Substitutions in a minibinder against an anti-sigma factor antagonist

The target is an anti-sigma factor antagonist from Candidatus Marinimicrobia.

Target sequence: MKYSHDQVGDTLIFRIEEHRLHTALSVEVKEKLDELLQNKEVKNLLFNLSMVKSIDSSGLSSLLFGRRLIADREGKCLIINPQPKVTSLMRIARLDTVFIIHDDEGSALKSL

Starting binder sequence: GEEEEEEEGREGELERLERKLRRAEAELIILIERFELMPPDEDGDYLFNELERYLDRFIKVRMRYLAIREEEEEEEEEEEEEE

Structure prediction before any mutation:
């Protein structure tokens, strides 16, 4: 899976650098999040989806999986720059009220 | 005749789907809350699989509902153009 990550303070930025966040990629995302979030100093999780053009229910569930991993840390899980098709499916699934959406990583980091 | 029965059938199906969706949305919210409150490493995998399956079904039903609404709107537009 093509991805990158950075840590800024207690915030982990996870960037998915693939166009399709579907079943196979979703498994890899969950595995990487499990590995990276073993670091208990991480409290907040930012998903940068700017390169993701398409998502399905498995992809959405992988975002919820990451949100759960930090739920007991009193942190936030934010979505960065989702494309229109991704935002549309989030609205269809009524997950647009579950995640806070920002246009870029800078604005998201300031909100924390 | 048959056209009237089809319209009544679609309106009845739309109302049924709308009721189903309201019920499903309430259950989805509860399931998400339960998933976040479950201790890690216990029934988390089972609950996560249930959440994923429920989310998939919810999306499919909602997409069907929206498609039927769109067909109803197109039929109304055709009727207005003929008048």
């Amino acid at each position: 899976m093509k991805y990158s990550h950075d840590q800024v303070g207690d915030t982990l930025i996870f960037r998915i650098e693939e166009h399709r966040l579907h079943t196979a990629l979703s498994v890899e995302v969950k595995e990487k999040l499990d590995e990276l979030l073993q670091n208990k100093e991480v409290k907040n999780l930012l998903f940068n989806l700017s390169m993701v053009k398409s998502i399905d229910s498995s992809g959405l569930s992988s975002l919820l999986f990451g949100r759960r991993l930090i739920a007991d840390r009193e942190g936030k899980c934010l979505i960065i720059n989702p494309q229109p098709k991704v935002t549309s499916l989030m609205r269809i699934a009524r997950l647009d009220t579950v995640f806070i959406i920002h246009d870029d990583e800078g604005s998201a980091l300031k909100s924390l | 005749g048959e056209e009237e029965e089809e319209e009544e059938g679609r309106e009845g199906e739309l109302e049924r789907l709308e009721r189903k969706l309201r019920r499903a949305e309430a259950e989805l919210i509860i399931l998400i809350e339960r998933f976040e409150l479950m201790p890690p490493d216990e029934d988390g995998d089972y609950l996560f699989n249930e959440l994923e399956r429920y989310l998939d079904r919810f999306i499919k039903v909602r997409m069907r509902y929206l498609a039927i609404r769109e067909e109803e709107e197109e039929e109304e537009e055709e009727e207005e153009e003929e008048e």

Every structure and outcome here is a computed prediction, not a laboratory measurement.

Round 1 makes F35Y, P40L and F48M in the binder, and predicted affinity is about the same. In the first helix, Y35 keeps its hold on target R68 but leaves target F65, while L40, in the loop, settles against R68. In the second helix, M48 trades target K30 for L64. These gains and losses may cancel, and the starting design stays.

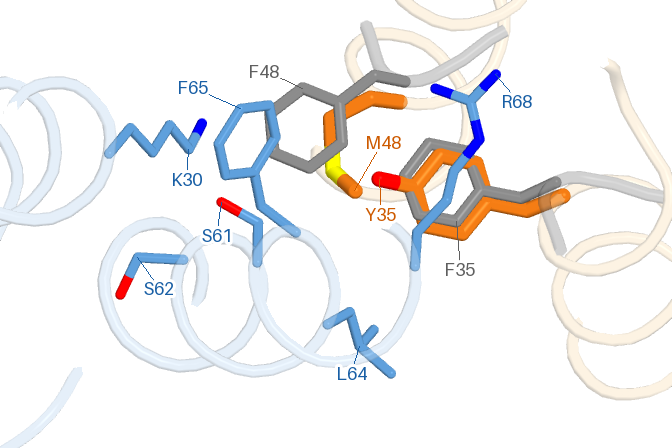
F48M and F35Y near target K30, L64, F65 and R68, with old side chains in gray, new ones in orange and target residues in blue. In every panel, a dashed line is a polar contact in that particular model; the text counts only contacts that most of the models share.

Round 2 tries E25K and E52N, which are predicted to weaken binding. Binder E25 forms a salt bridge with target R94, and binder E52 hydrogen-bonds to target S58 and S61. Lysine could repel the arginine, and the shorter asparagine might miss the serines, but the variant cannot be placed reliably enough to tell.

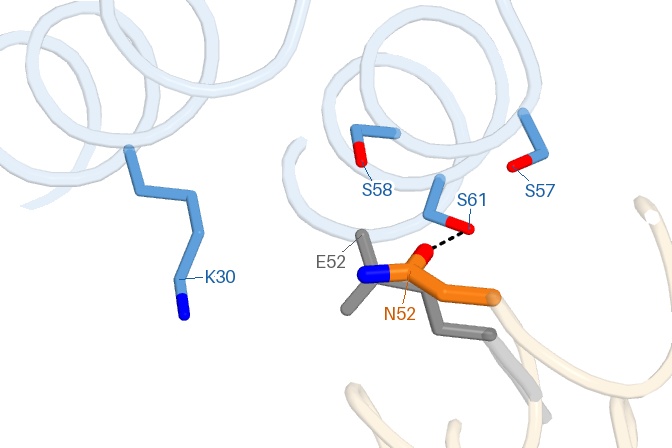
E52N with target K30, S57, S58 and S61.

Round 3 pairs F35Y with E74A, and predicted affinity is higher. Like the phenylalanine before it, Y35 lies against target F65 and R68, with a backbone hydrogen bond to R68. Position 74 makes no lasting contact before or after, so the contacts leave the gain unexplained. Both substitutions are carried forward.

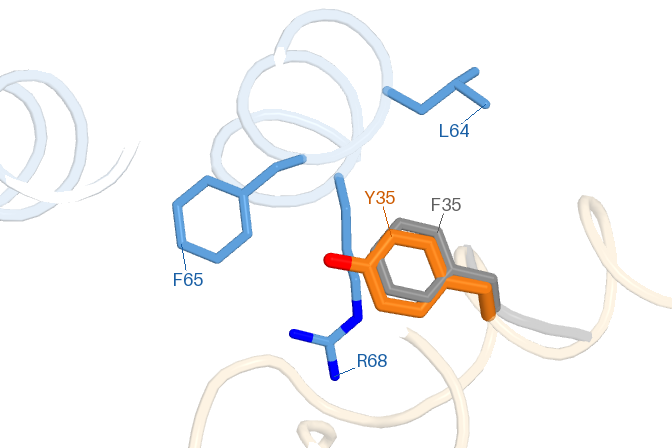
F35Y with target L64, F65 and R68.

In round 4, I29F and E36F, both in the first helix, are predicted to strengthen binding. Position 29, previously out of contact, now reaches target R94 and V98. Position 36 gives up a salt bridge with target R67 and instead nestles among L64, R67, R68 and V98. Arginine has a long nonpolar stem beneath its charged tip, so aromatic rings plausibly suit this patch. Either or both could supply the gain, and the pair joins the best design so far.

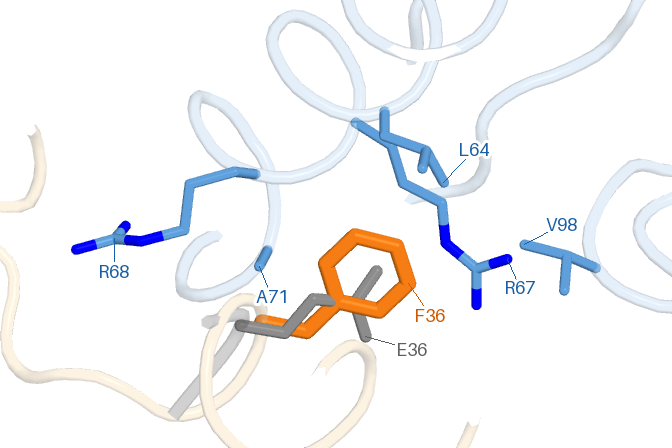
E36F with target L64, R67, R68, A71 and V98.

Round 5 combines E52H, M63S and E83D, and predicted binding is much weaker. H52 still hydrogen-bonds in the target's serine cluster, and position 83 stays off the interface. Binder M63 rests on target I92, which the small, polar S63 only grazes. That lost nonpolar cover is a plausible cause, though it is not tested alone.

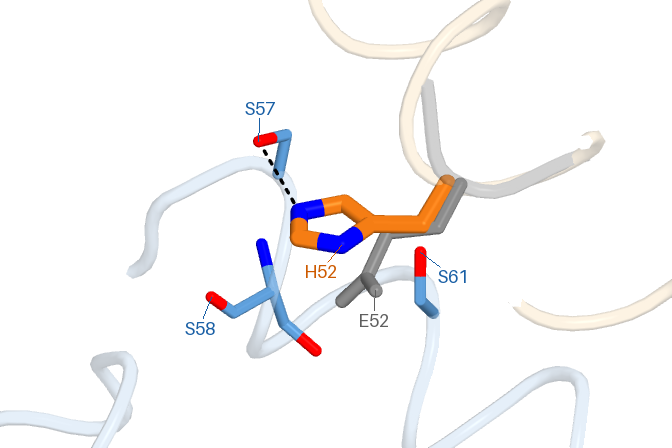
E52H with target S57, S58 and S61.

With E18R and D56A in round 6, predicted affinity is lower. Position 18 has no persistent contact in either form. Binder D56, in the second helix, hydrogen-bonds to target S57, whereas alanine has no polar side chain and hardly reaches it. The missing bond is the likelier explanation.

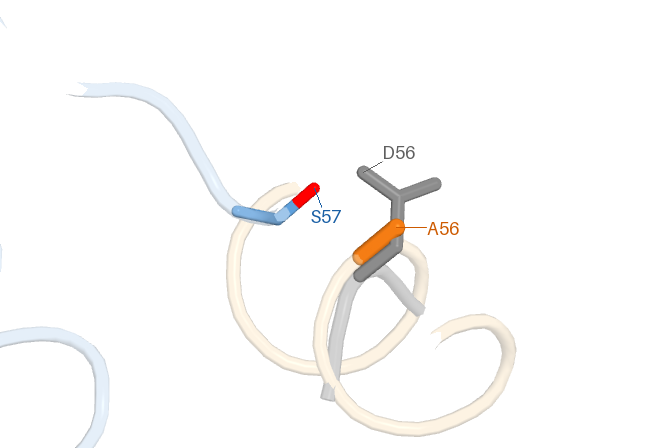
D56A with target S57.

Round 7 introduces Y35F and R62T, which are predicted to weaken binding greatly. F35 keeps the tyrosine's contacts and adds target L64. Binder R62, in the second helix, hydrogen-bonds to the backbone of target R91 and I92, while the short T62 only leans on I92. This points to the arginine's reach, although the reversal at 35 may contribute.

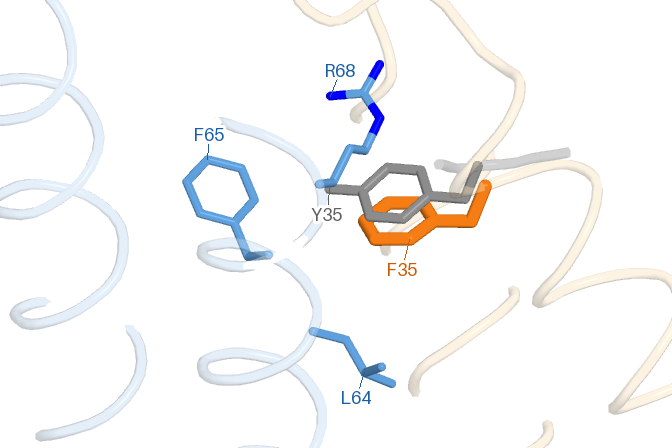
Y35F with target L64, F65 and R68.

Round 8 tests E52L and R62F, and predicted binding is weaker. L52 still touches target S61 but loses the hydrogen bond to S58. F62 lies against target L89 and I92, without the arginine's bonds to the backbone. Nonpolar contact seems a poor exchange for hydrogen bonds at one or both sites.

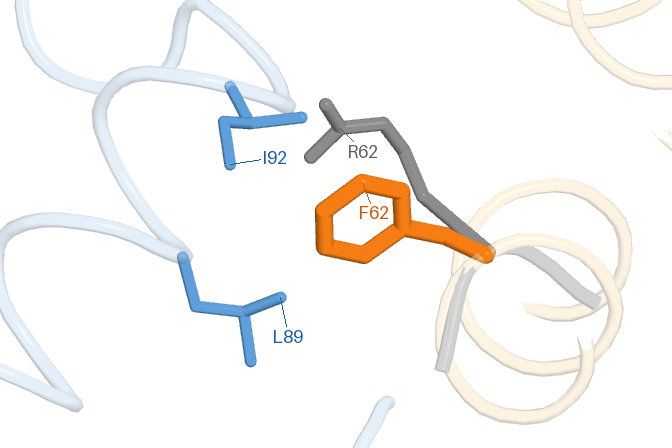
R62F with target L89 and I92, the old binder laid onto the new pose.

F36W and F48M come in round 9, where predicted affinity is lower. W36 keeps target R67, R68 and V98 but loses L64, and M48 keeps target S61 and F65 but loses K30. The larger tryptophan may fit its patch less closely than phenylalanine, though the methionine could share the cost.

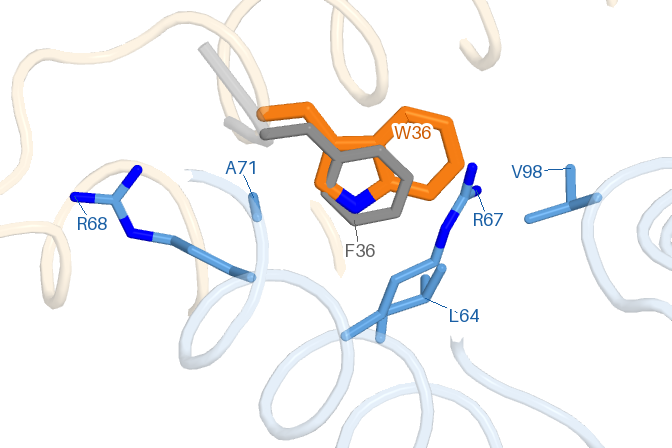
F36W with target L64, R67, R68, A71 and V98.

Round 10 makes Y35W and L66K, and predicted binding is far weaker. No dependable structure emerges for this variant. Tryptophan might crowd the place Y35 fills beside target F65 and R68. Lysine, meanwhile, adds a charge where binder L66 brushes the nonpolar target I92.

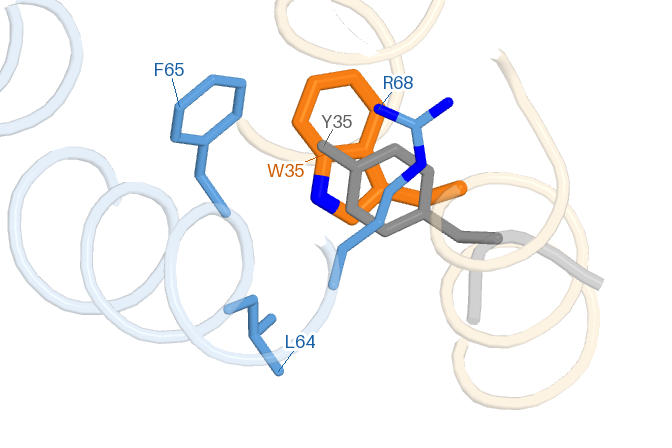
Y35W with target L64, F65 and R68.

In round 11, I59L and R62E are predicted to weaken binding sharply. Binder I59 sits against target S57 and A93, and leucine branches differently. Glutamate at 62 should ease any repulsion from nearby target R94, but it cannot donate the arginine's hydrogen bonds to the target backbone. Those bonds may matter more than the charge, though the variant's placement is too uncertain to confirm it.

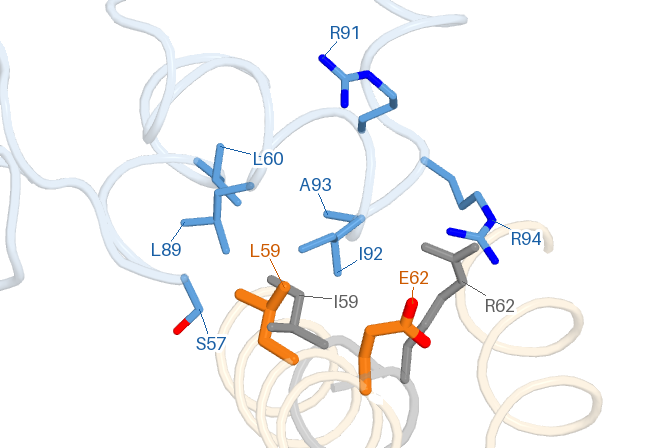
I59L and R62E with target S57, L89, R91, I92, A93 and R94.

Round 12 brings together E25K, P40D and E52H, and predicted affinity is much lower. Again the modelled complex is unreliable. As in round 2, lysine replaces the salt-bridge partner of target R94, which makes it a suspect. P40D also frees a proline-constrained loop and puts an acid near target D72, and H52 alters the contact with the target serines.

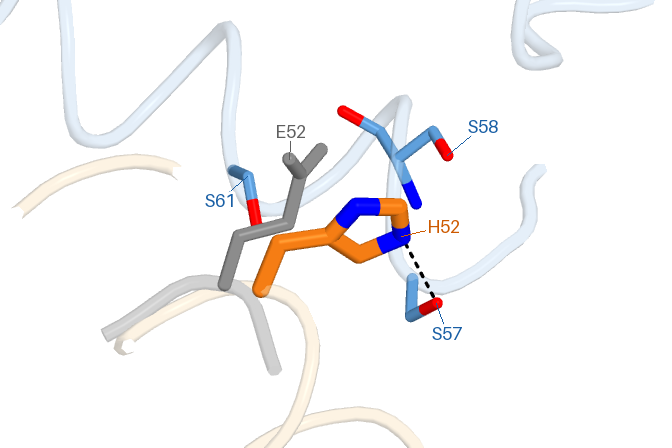
E52H with target S57, S58 and S61.

Round 13 tries E27R, I30R and F48L, and predicted binding is stronger. Neither first-helix position, 27 or 30, contacts the target steadily before or after. L48 keeps target S61 and F65 and lets go of K30, while binder Y35 gains target L64 and binder E52 lies along target S57, S58 and S61. A smaller side chain at 48 may let its neighbors settle, or the arginines may help by offsetting the binder's negative charge. All three are kept.

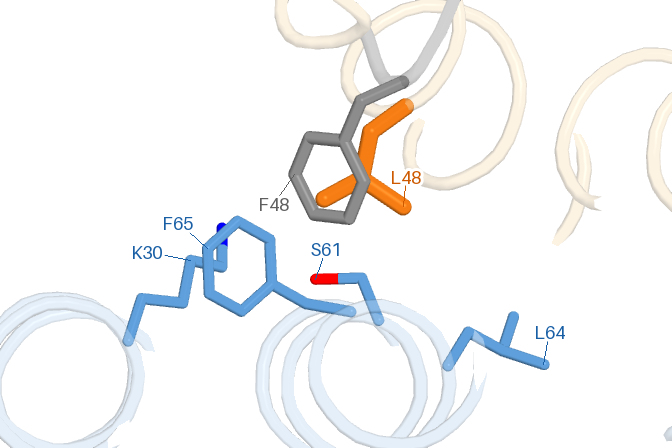
F48L with target K30, S61, L64 and F65.

Round 14 applies E52H and E83D, leaving predicted affinity essentially unchanged. Binder E52 hydrogen-bonds to target S58 and S61, and H52 bonds to S57 and S58 instead, so histidine appears to be a fair stand-in. Position 83 remains out of contact. The similar result here strengthens the suspicion of M63S in round 5, although the binder has changed since then. The best design so far stays.

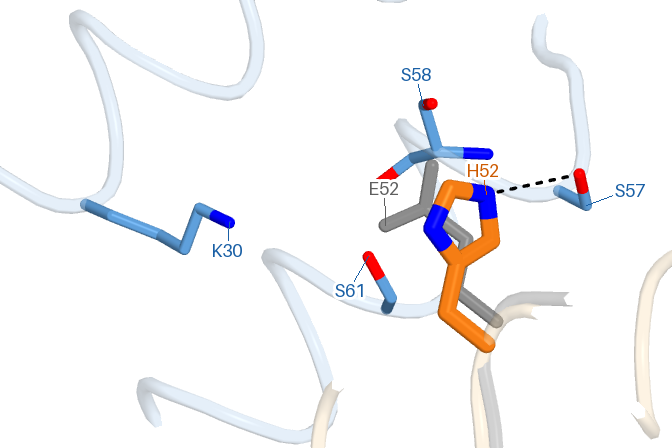
E52H with target K30, S57, S58 and S61.

In round 15, E52H and I59V are predicted to weaken binding. The smaller V59 keeps target A93 but exchanges L89 for I92. H52 touches the target serines without hydrogen-bonding to them this time. Since histidine is tolerated in round 14, valine is the likelier cause, perhaps by shifting how the second helix sits.

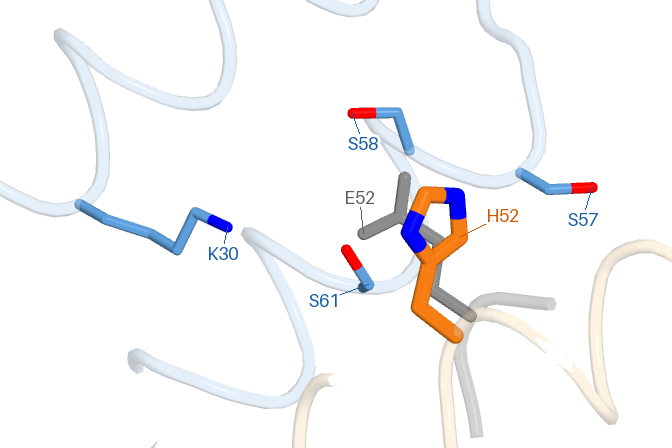
E52H with target K30, S57, S58 and S61.

Round 16 pairs E4P with E52H, and predicted binding holds level. Position 4, in the binder's opening loop, has no regular contact with the target. H52 hydrogen-bonds to target S57 and the backbone of S58, apparently making up for the glutamate's bonds. Neither substitution is adopted.

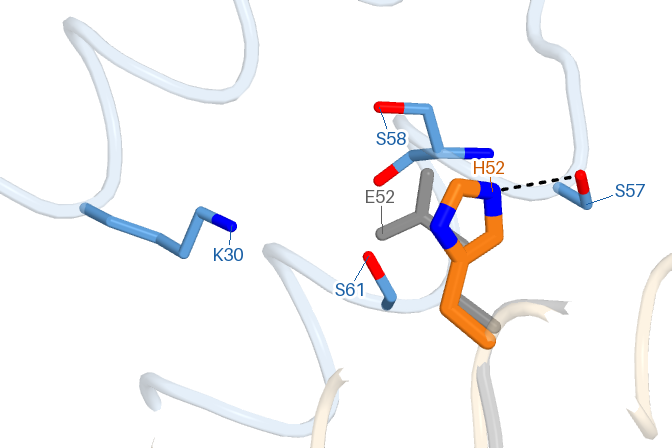
E52H with target K30, S57, S58 and S61.

With P40Y and L48H in round 17, predicted affinity is about the same. Y40 reaches from the loop to target F65 and L69, and H48 adds a hydrogen bond to target K30 while keeping S61 and F65. However, binder P39 loses its backbone hydrogen bond to target R68, which may offset these additions. The pair is not carried forward.

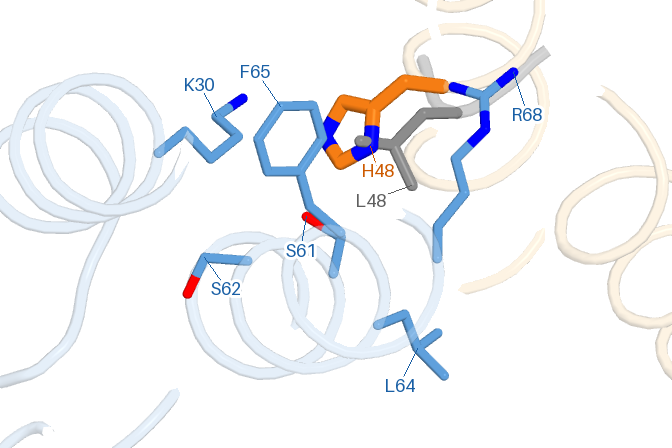
L48H with target K30, S61, F65 and R68.

Round 18 makes F36L and F58A, and predicted binding is far weaker. L36 retains target R67 and R68 but no longer reaches L64 or V98. In the second helix, A58 loses the phenylalanine's contact with target A93 and R94. Binder R62 also loses its hydrogen bond to the backbone of target I92. Shrinking both side chains probably leaves nonpolar surface uncovered, though their shares cannot be separated.

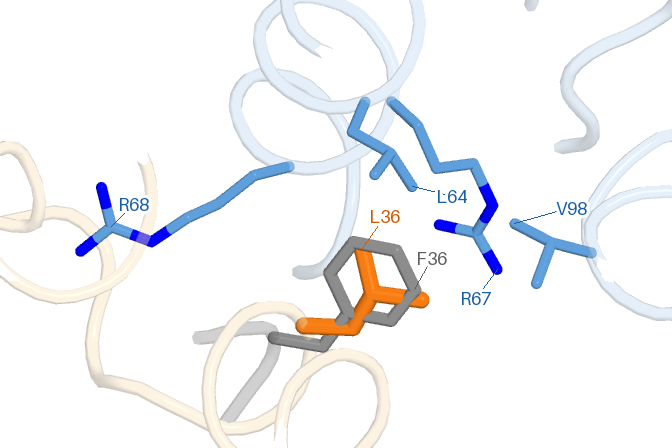
F36L with target L64, R67, R68 and V98.

Round 19 tests D45R and E52H, with no real change in predicted affinity. Position 45, in the second helix, makes no stable contact with either charge. H52 again hydrogen-bonds to target S57 and the backbone of S58, which seems an even trade. The best design so far is retained.

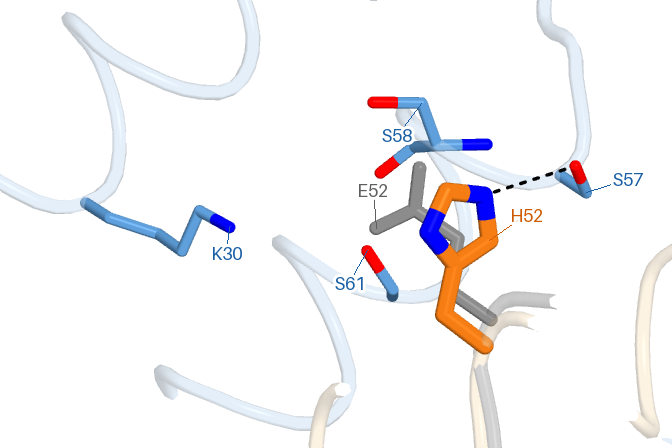
E52H with target K30, S57, S58 and S61.

The best design overall comes from round 13 and carries E27R, I29F, I30R, F35Y, E36F, F48L and E74A. Its interface is modelled with confidence, and its predicted affinity is much higher than that of the starting design.

Final binder sequence: GEEEEEEEGREGELERLERKLRRAEARLFRLIERYFLMPPDEDGDYLLNELERYLDRFIKVRMRYLAIREEEEAEEEEEEEEE

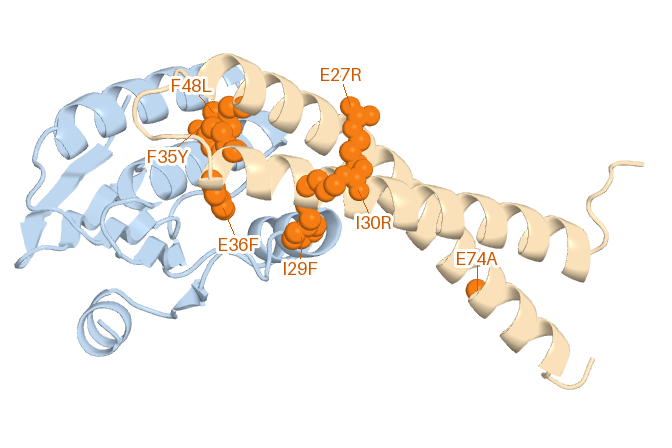
The whole final complex, with the target in pale blue, the binder in pale orange and side chains that differ from the start as orange spheres.

The predictions favor a binder that covers the target's nonpolar surface with well-sized side chains, though every position was changed alongside others and individual roles are inferred. On the first helix, that means tyrosine at 35 against target L64, F65 and R68, phenylalanine at 36 among L64, R67, R68 and V98, and phenylalanine at 29 on R94. On the second, it means F58, I59 and M63 over the target stretch from L89 to R94. Binder L51 and L55, never varied, cover target L64 and L95. Position 48, beside target S61 and F65, seems more forgiving, with leucine in the best design.

Polar partners are favored too: E25 for target R94, R62 for the backbone of target I92, and glutamate or histidine at 52, along with D56, near the target serines. The predictions argue against lysine at 25, tryptophan at 35 or 36, smaller side chains at 36, 58, 59 or 63, and giving up the hydrogen-bonding groups at 52, 56 or 62.